Editing an antibody Fv against an archaeal ferredoxin

The target was a ferredoxin from Archaea: MKVLINRENCIGCGVCEALCPEVFEIDEDGFSKVKEPYRKGGPERGEVGEHLKGCVEEASSSCPVSVITVED

The starting heavy and light chains, each numbered sequentially, were: VH: EVQLQQSGPGLVKPSQTLSLTCAISGDSISKIVVHWNWIRQSPSRGLEWLGRTYYGPSWRNDYAVSVKSRITINPDTSKNQFSLQLNSVTPEDTAVYYCARQWFLGPGGGKGVIVAVWGQGTMVTVSS VL: QAVVTQPASVSGSPGQSITISCTGTSSEFRSENVISWYQQHPGKAPKLIIYEVSKRPSGISYRFSGSKSGNTASLTISGLQAEDEANYYCSSYYRHLSFGGGTKVTVL

Predicted structure:
């Protein structure tokens, strides 16, 4: 599963980190990033296995500004 | 139903510490995606955000720049409460103080910044 | 200094419509989803009347409507009634919650 964060439009609310802390965290600039084990290129991009699909989808759907997209 | 009940003294002497508590019923203080805020309102000012505490994935506290050097907000999970301490108060800290529950998910699956549950308010006067 | 600005007062006659503006920075108003409005009567806590720019919580009259264009959000009260006389606050969220300075609505 591929994960993409539109970091430019992130508001730094911490919802994604709270719902899926293994994959997401708020960086020092105050924006959501994909954590190192899952990162593919920049902080906005990642790829996760099937066991993380549930929490990543929950973070995506719960984001108040809808900046997290997911693709199989 | 979620309710917030405030407690604490309404009169504080200058240079002392203002201390308030907000008790939560119908929800857990450790509920993720919920921020627990303190907000005040003076007669000459509007609503002023002071700070918050929330859980995710550890406890976080954030404070308004205007009070950051004097404020502490603490969660108490065993009592399902959160507190406000404001040190070194002056008459300019005279205000009605509110605790408020902030959520990011609206009814029917909508998204937003939802501050629908407020404590009753505590008028705090700073005077000798 | 408020990051979000509102007029200090707005007045109207019973039955008329009034509009309250709320202007923020591009950062504060980047997303419609973070903009809310509150009504406050004297001695009472603020009451959420609009969220997500234009949505009403259960129990809020259809006379209250909201909109946004660019960095300006608007609250419209139609069919103005005496009970609408109150203070009205817009709020936004960028890293934390912020409030406008408030607008006193007077019903003439």
């Amino acid at each position: 599963m591929k994960v993409l964060i539109n970091r430019e439009n992130c508001i730094g609310c911490g919802v994604c980190e709270a719902l899926c802390p293994e994959v997401f965290e708020i960086d020092e600039d105050g924006f959501s990033k994909v954590k190192e084990p899952y990162r593919k290129g920049g902080p906005e991009r990642g790829e996760v296995g099937e066991h993380l699909k549930g929490c990543v989808e929950e973070a995506s759907s719960s984001c108040p500004v809808s900046v997290i997209t997911v693709e199989d | 139903e979620v309710q917030l009940q405030q407690s604490g003294p309404g009169l504080v002497k200058p240079s002392q510490t203002l201390s308030l508590t907000c008790a939560i019923s119908g929800d857990s203080i450790s509920k993720i995606v919920v921020h627990w805020n303190w907000i005040r309102q003076s007669p000459s000012r509007g609503l002023e955000w002071l700070g918050r505490t929330y859980y995710g994935p550890s406890w976080r506290n954030d404070y308004a720049v205007s009070v950051k050097s004097r404020i502490t907000i603490n969660p108490d999970t065993s009592k399902n409460q959160f507190s406000l301490q404001l040190n070194s108060v002056t008459p300019e800290d005279t205000a009605v103080y509110y605790c408020a529950r902030q959520w990011f998910l609206g009814p029917g699956g909508g998204k937003g910044v939802i501050v629908a549950v407020w404590g009753q308010g505590t008028m705090v006067t700073v005077s000798s | 200094q408020a990051v979000v600005t509102q007029p200090a007062s707005v007045s109207g006659s019973p039955g008329q419509s009034i509009t309250i503006s709320c202007t923020g920075t591009s950062s504060e108003f980047r997303s419609e989803n973070v903009i809310s409005w509150y009504q406050q009567h004297p001695g009472k806590a603020p009451k959420l009347i609009i969220y997500e720019v234009s949505k009403r919580p259960s129990g809020i009259s259809y006379r209250f409507s909201g909109s946004k264009s660019g960095n300006t959000a608007s609250l419209t009260i139609s069919g103005l009634q005496a009970e609408d006389e109150a203070n009205y606050y817009c709020s936004s969220y960028y890293r934390h919650l912020s409030f406008g300075g408030g607008t006193k609505v007077t019903v003439l």

Nothing was measured in a lab, and every structure and outcome here is a computed prediction.

The first trial changed heavy Y to L at position 55 and R to Y at position 60, both in CDR-H2. Y55 had no steady target contact, while R60 formed a salt bridge with target E17. With these edits, predicted binding came out far weaker than for the starting design, which remained the working design. No reliable pose emerged. Leaving the acidic E17 without its positive partner was a plausible cause, but the edits could not be separated.

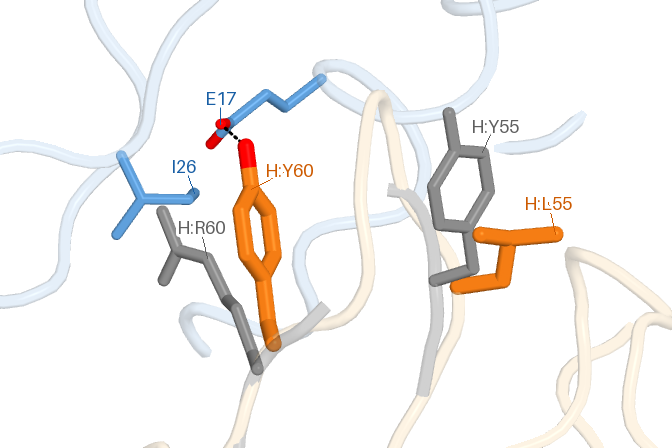
Heavy R60Y and Y55L with target E17 and I26, showing old side chains in gray, new ones in orange and target residues in blue. The close-ups each come from a single predicted structure, whose polar contacts are dashed; the discussion ignores those that don't recur across predictions.

The second trial changed heavy K to Y at position 111 (CDR-H3) and light S to F at position 31 (CDR-L1). K111 had hydrogen-bonded to target S66 and the backbone of S61 and C63, and lay against C63 and P64. S31 touched target V65. This variant was predicted to be a far weaker binder and was dropped. The complex could not be placed with confidence. Either bulky ring may have crowded this target loop, and tyrosine probably could not reproduce lysine's hydrogen bonding.

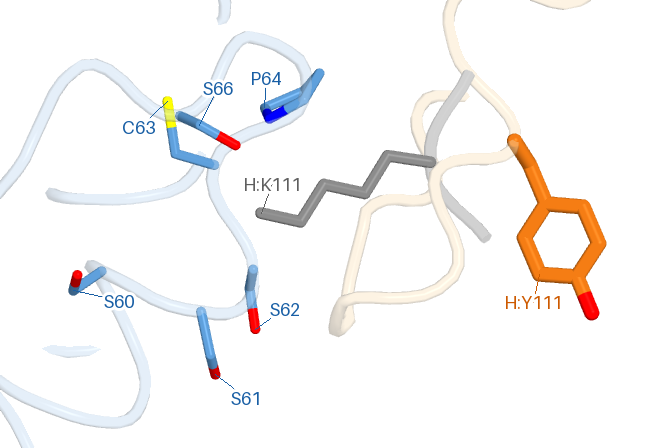
Heavy K111Y with target residues S60 to P64 and S66.

The third trial changed light Y to K at position 93, a CDR-L3 residue resting on target I11 and C13. All told, the variant was predicted to bind no differently and was not kept. K93 only grazed I11. Light Y94 and R95 gained hydrogen bonds to the target backbone at E8 and C10, perhaps offsetting the lost packing and the bonds lost at target S61 and D29.

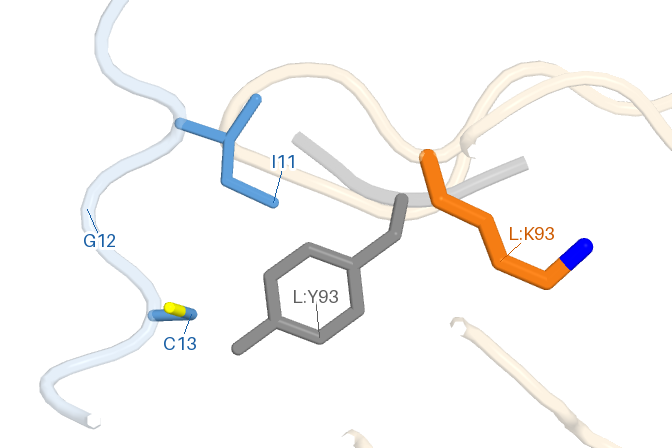
Light Y93K with target I11, G12 and C13.

The fourth trial changed light S to V at position 31, where serine touched target V65. With valine, the binder was expected to hold the target about as before, so the working design stood. V31 reached target N9 as well as V65, but neighboring light residues lost packing against P64, C13 and I11, suggesting an even exchange.

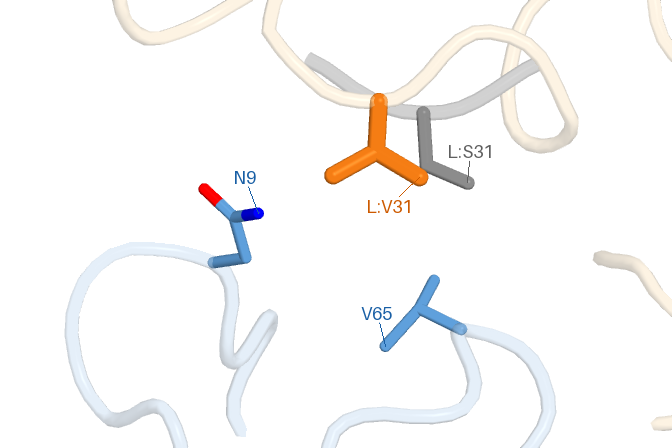
Light S31V with target N9 and V65.

The fifth trial changed light S to N at position 31 and light Y to R at position 94 (CDR-L3). The old residues touched target V65 and I11, respectively. Introducing both greatly raised predicted affinity, and this became the working design. N31 kept the V65 contact and hydrogen-bonded to the backbone of target N9, while R94 lay against target F31. An amide suits an exposed backbone, and arginine can lie well along an aromatic ring, so either or both could have helped.

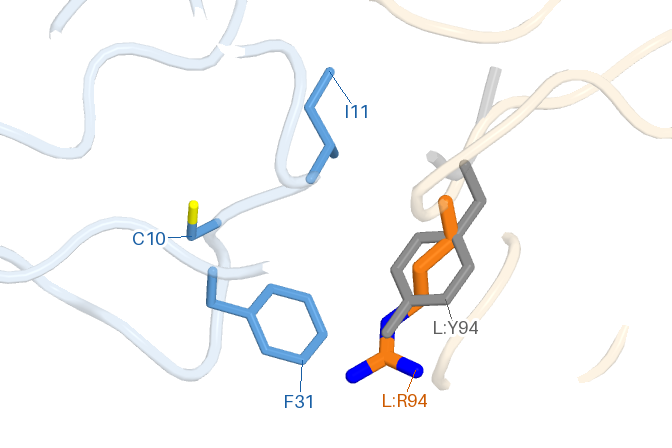
Light Y94R with target C10, I11 and F31.

The sixth trial changed light N to T at position 31 and light Y to R at position 93. N31 had bonded to the target N9 backbone and touched V65, and Y93 covered target I11 and C13. Predicted binding came out far weaker than for the working design, and both edits were discarded. T31 scarcely reached its partners. R93 touched I11 and bonded to its backbone, but light R94 left target F31. Both contacts gained in the previous trial had gone, which probably contributed.

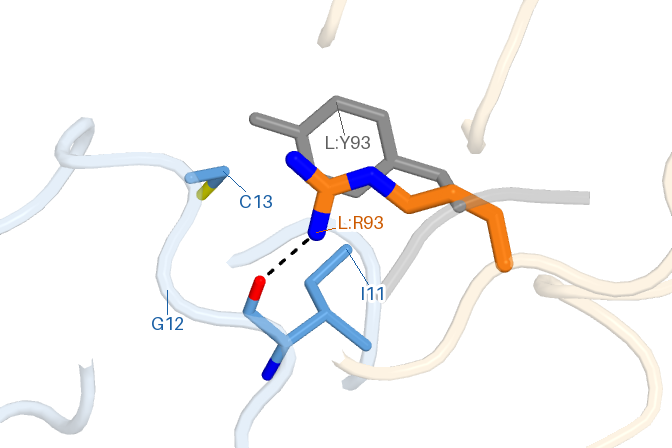
Light Y93R with target I11, G12 and C13.

The seventh trial changed light R to G at position 30 in CDR-L1. In the working design, R30 lay against target E8 and formed a salt bridge with it. The variant was modelled as a weaker binder and was set aside. Glycine made no lasting contact, so this single edit suggested that the charge pairing was useful, although added loop flexibility might also have mattered.

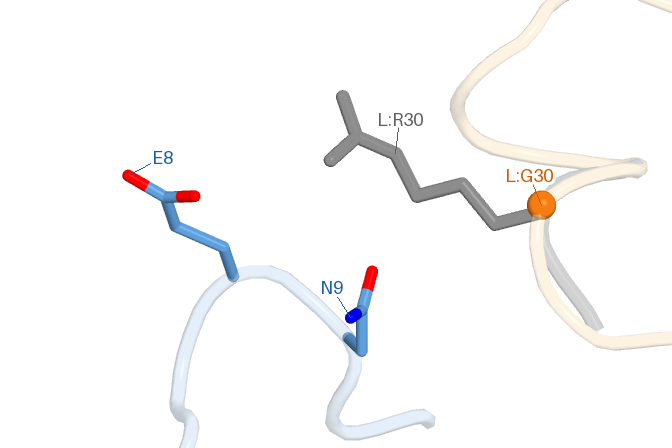
Light R30G with target E8 and N9.

The eighth trial changed light N to K at position 33, a CDR-L1 residue hydrogen-bonded to the backbone of target P64. Overall, predicted binding was about the same, and N33 stayed. K33 leaned on target V65, which may have compensated for losing that bond and those from heavy K111 to target S66 and light N31 to target N9.

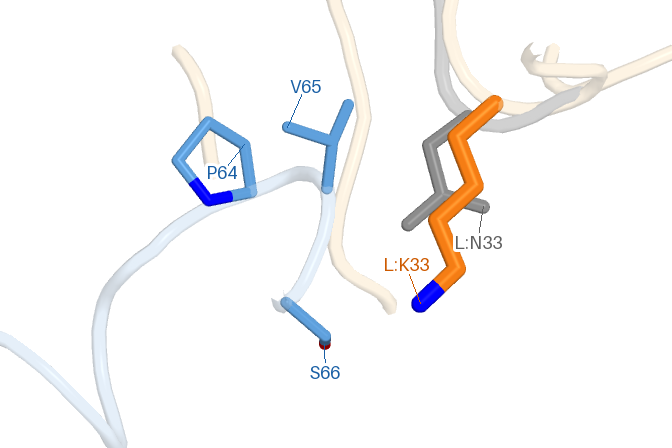
Light N33K with target P64, V65 and S66.

The ninth trial changed heavy Y to R at position 54, a CDR-H2 residue with no steady target contact. With this edit, the binder was expected to bind more tightly, and it became the working design. R54 joined heavy R60 in forming a salt bridge with target E17. The added charge pairing apparently outweighed contacts lost at target I26 and D29.

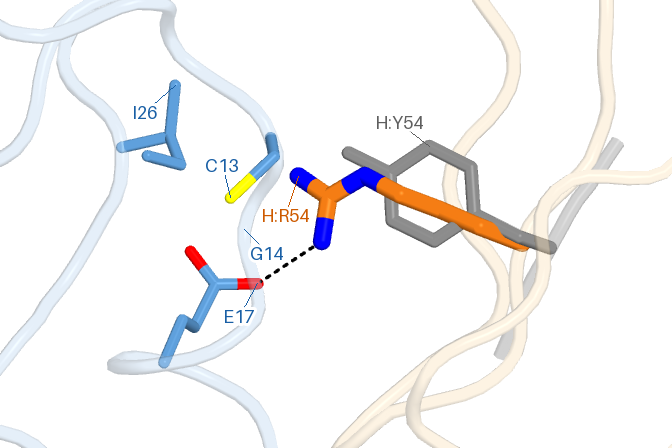
Heavy Y54R with target C13, G14, E17 and I26.

The tenth trial changed heavy G to S at position 109, a CDR-H3 residue that did not consistently touch the target. Introducing serine left predicted affinity about level, and it was not retained. S109 found no partner either, and heavy K111 lost its bond to target S66 without evident cost.

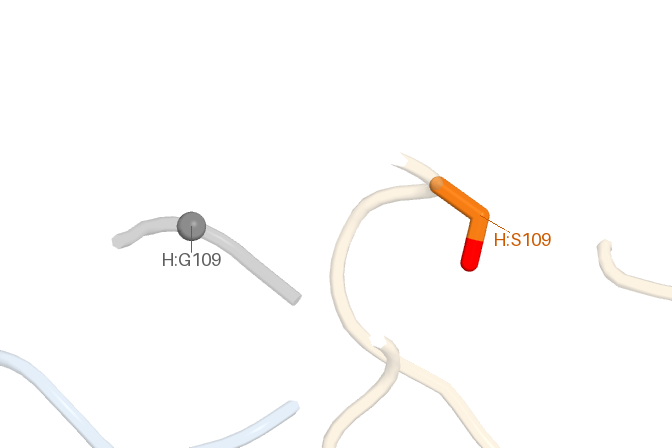
Heavy G109S, with the old binder laid onto the new pose and no target residue close enough to draw.

The eleventh trial changed light N to S at position 33 and light Y to Q at position 93. N33 by then only brushed target P64 and V65, while Y93 rested on I11 and C13. Predicted binding came out about equal, leaving the working design unchanged. S33 skimmed V65, and Q93 touched I11 and bonded to its backbone, possibly making up for the missing ring.

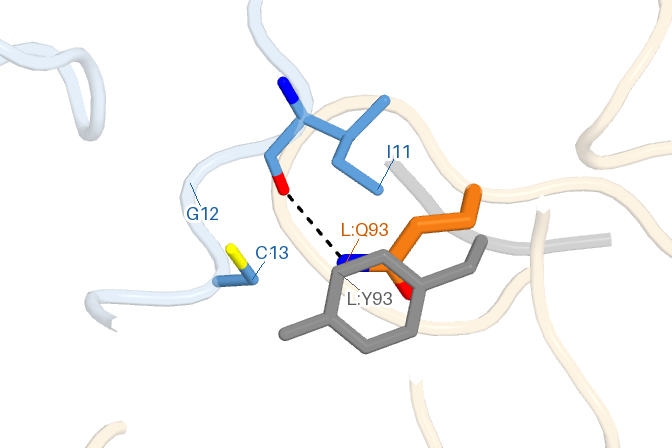
Light Y93Q with target I11, G12 and C13.

The twelfth trial changed heavy R to K at position 54 and heavy R to Y at position 60. Both arginines had formed salt bridges with target E17. The variant was predicted to be a weaker binder and was dropped. K54 only grazed target C13, and Y60 hardly met E17. Lysine kept the charge but seemingly lacked arginine's reach or geometry, leaving E17 without a salt bridge.

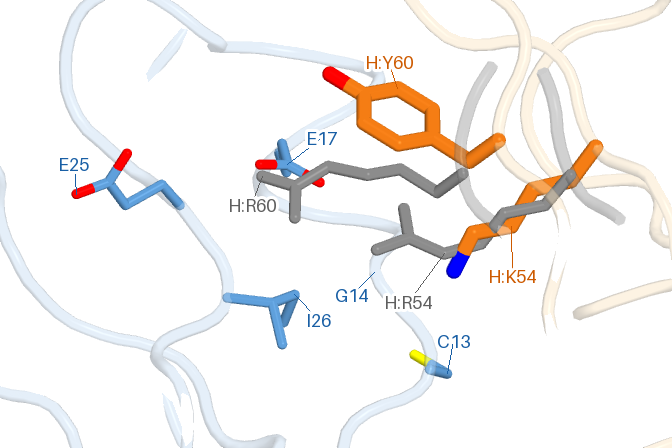
Heavy R54K and R60Y with target C13, G14, E17, E25 and I26.

The thirteenth trial changed heavy G to W at position 108, another CDR-H3 residue without a steady contact. All told, the variant was predicted to bind much as before and was not adopted. Tryptophan also stayed clear of the target, which probably explained why its bulk mattered so little.

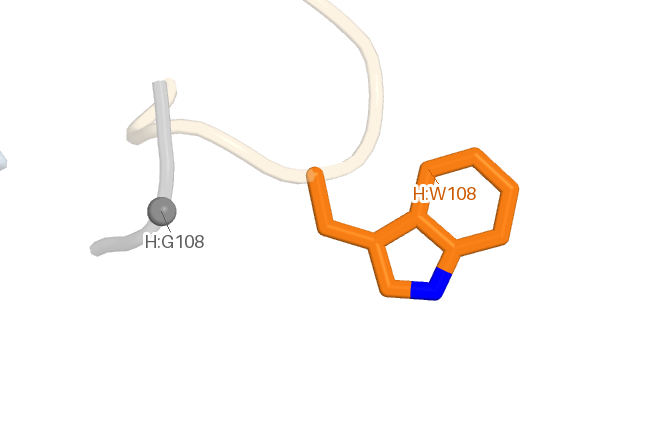
Heavy G108W, with the old binder laid onto the new pose and no target residue near enough to draw.

The fourteenth trial changed heavy R to Y at position 60 and heavy P to K at position 107 (CDR-H3). R60 had paired with target E17, and P107 just brushed target S62. With these edits, the binder was expected to bind more tightly, and it became the working design. Y60 lay against E17, and the longer K107 reached both S61 and S62 in a target helix. Unlike the earlier Y60 variants, this one had R54 to pair with E17, which may have made R60 dispensable. Neither edit was tested alone, so the gain belonged to the pair.

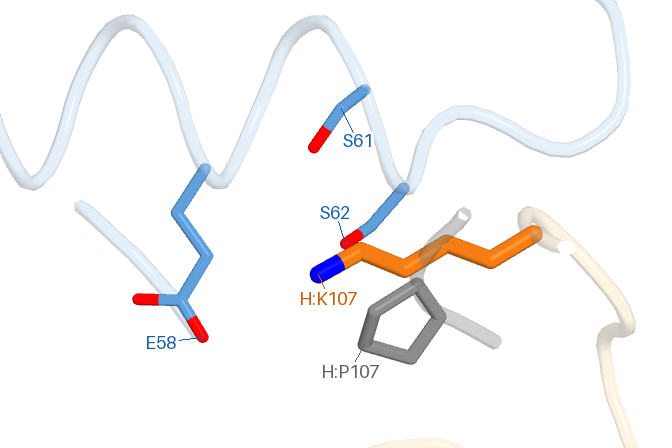
Heavy P107K with target E58, S61 and S62.

The fifteenth trial changed heavy W to L at position 103, a CDR-H3 residue with no regular target contact. Introducing leucine kept predicted affinity roughly the same, and W103 stayed. L103 made no steady contact either, consistent with a position outside the interface.

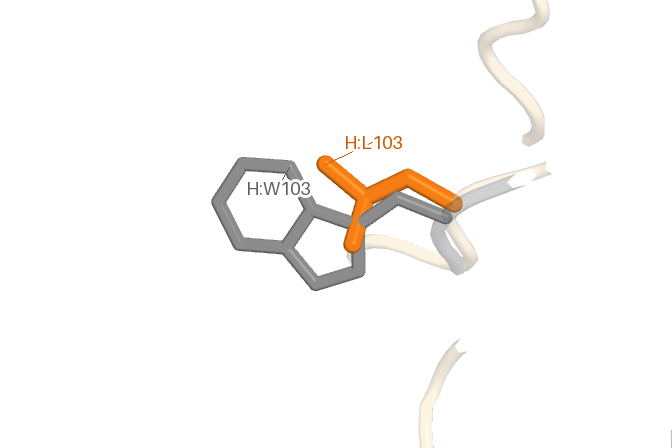
Heavy W103L, with no target residue close enough to draw.

The sixteenth trial changed heavy G to D at position 106, where CDR-H3 lightly touched target S61 through P64. Predicted binding came out weaker, and the edit was discarded. D106 made no steady contact, and heavy K107 lost its hold on S61 and S62. Aspartate may have reshaped the loop or been repelled by this acidic target.

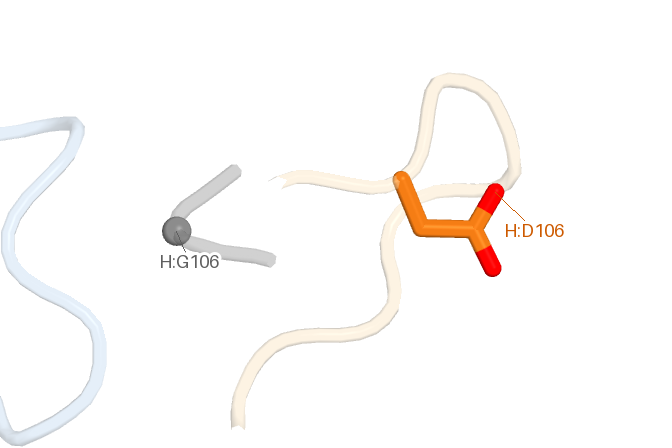
Heavy G106D, with the old binder laid onto the new pose and no target residue within drawing range.

The best design was the one from the fourteenth trial, predicted to bind far more strongly than the start. It carried heavy R54, Y60 and K107 with light N31 and R94: VH: EVQLQQSGPGLVKPSQTLSLTCAISGDSISKIVVHWNWIRQSPSRGLEWLGRTRYGPSWYNDYAVSVKSRITINPDTSKNQFSLQLNSVTPEDTAVYYCARQWFLGKGGGKGVIVAVWGQGTMVTVSS VL: QAVVTQPASVSGSPGQSITISCTGTSSEFRNENVISWYQQHPGKAPKLIIYEVSKRPSGISYRFSGSKSGNTASLTISGLQAEDEANYYCSSYRRHLSFGGGTKVTVL

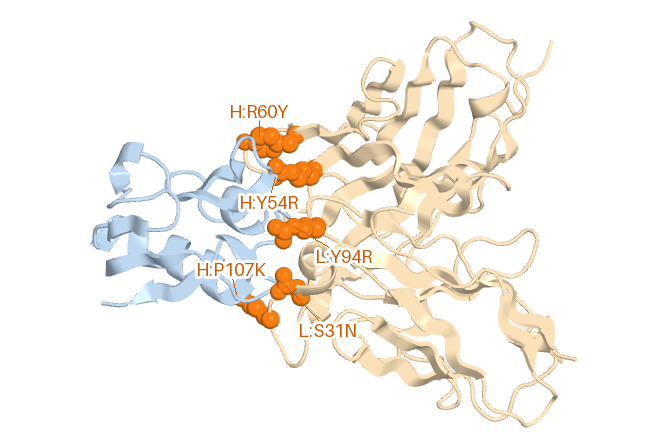
The final complex, with the target pale blue, the binder pale orange and side chains that differ from the start as orange spheres.

For this target, the predictions favored arginines facing its glutamates, with heavy R54 at E17 and light R30 at E8. They also favored two sets of edits, each supported only as a pair: light N31 at the target N9 backbone with light R94 on F31, and heavy Y60 on E17 with heavy K107 along S61 and S62.

The rest of the modelled interface combined nonpolar packing with backbone hydrogen bonds. Heavy F104 covered target C13, V15 and P64, while heavy H35, heavy K111 and light R95 bonded to the backbone at C13, C63 and I11, respectively. None of these was edited alone. Light positions 33 and 93 tolerated some polar replacements, and edits at heavy 103, 108 and 109 made little difference.

The predictions argued against leaving E17 without an arginine, stripping the side chain from light R30, or placing aspartate at heavy 106. They also disfavored the paired edits of heavy Y111 with light F31, and light T31 with light R93.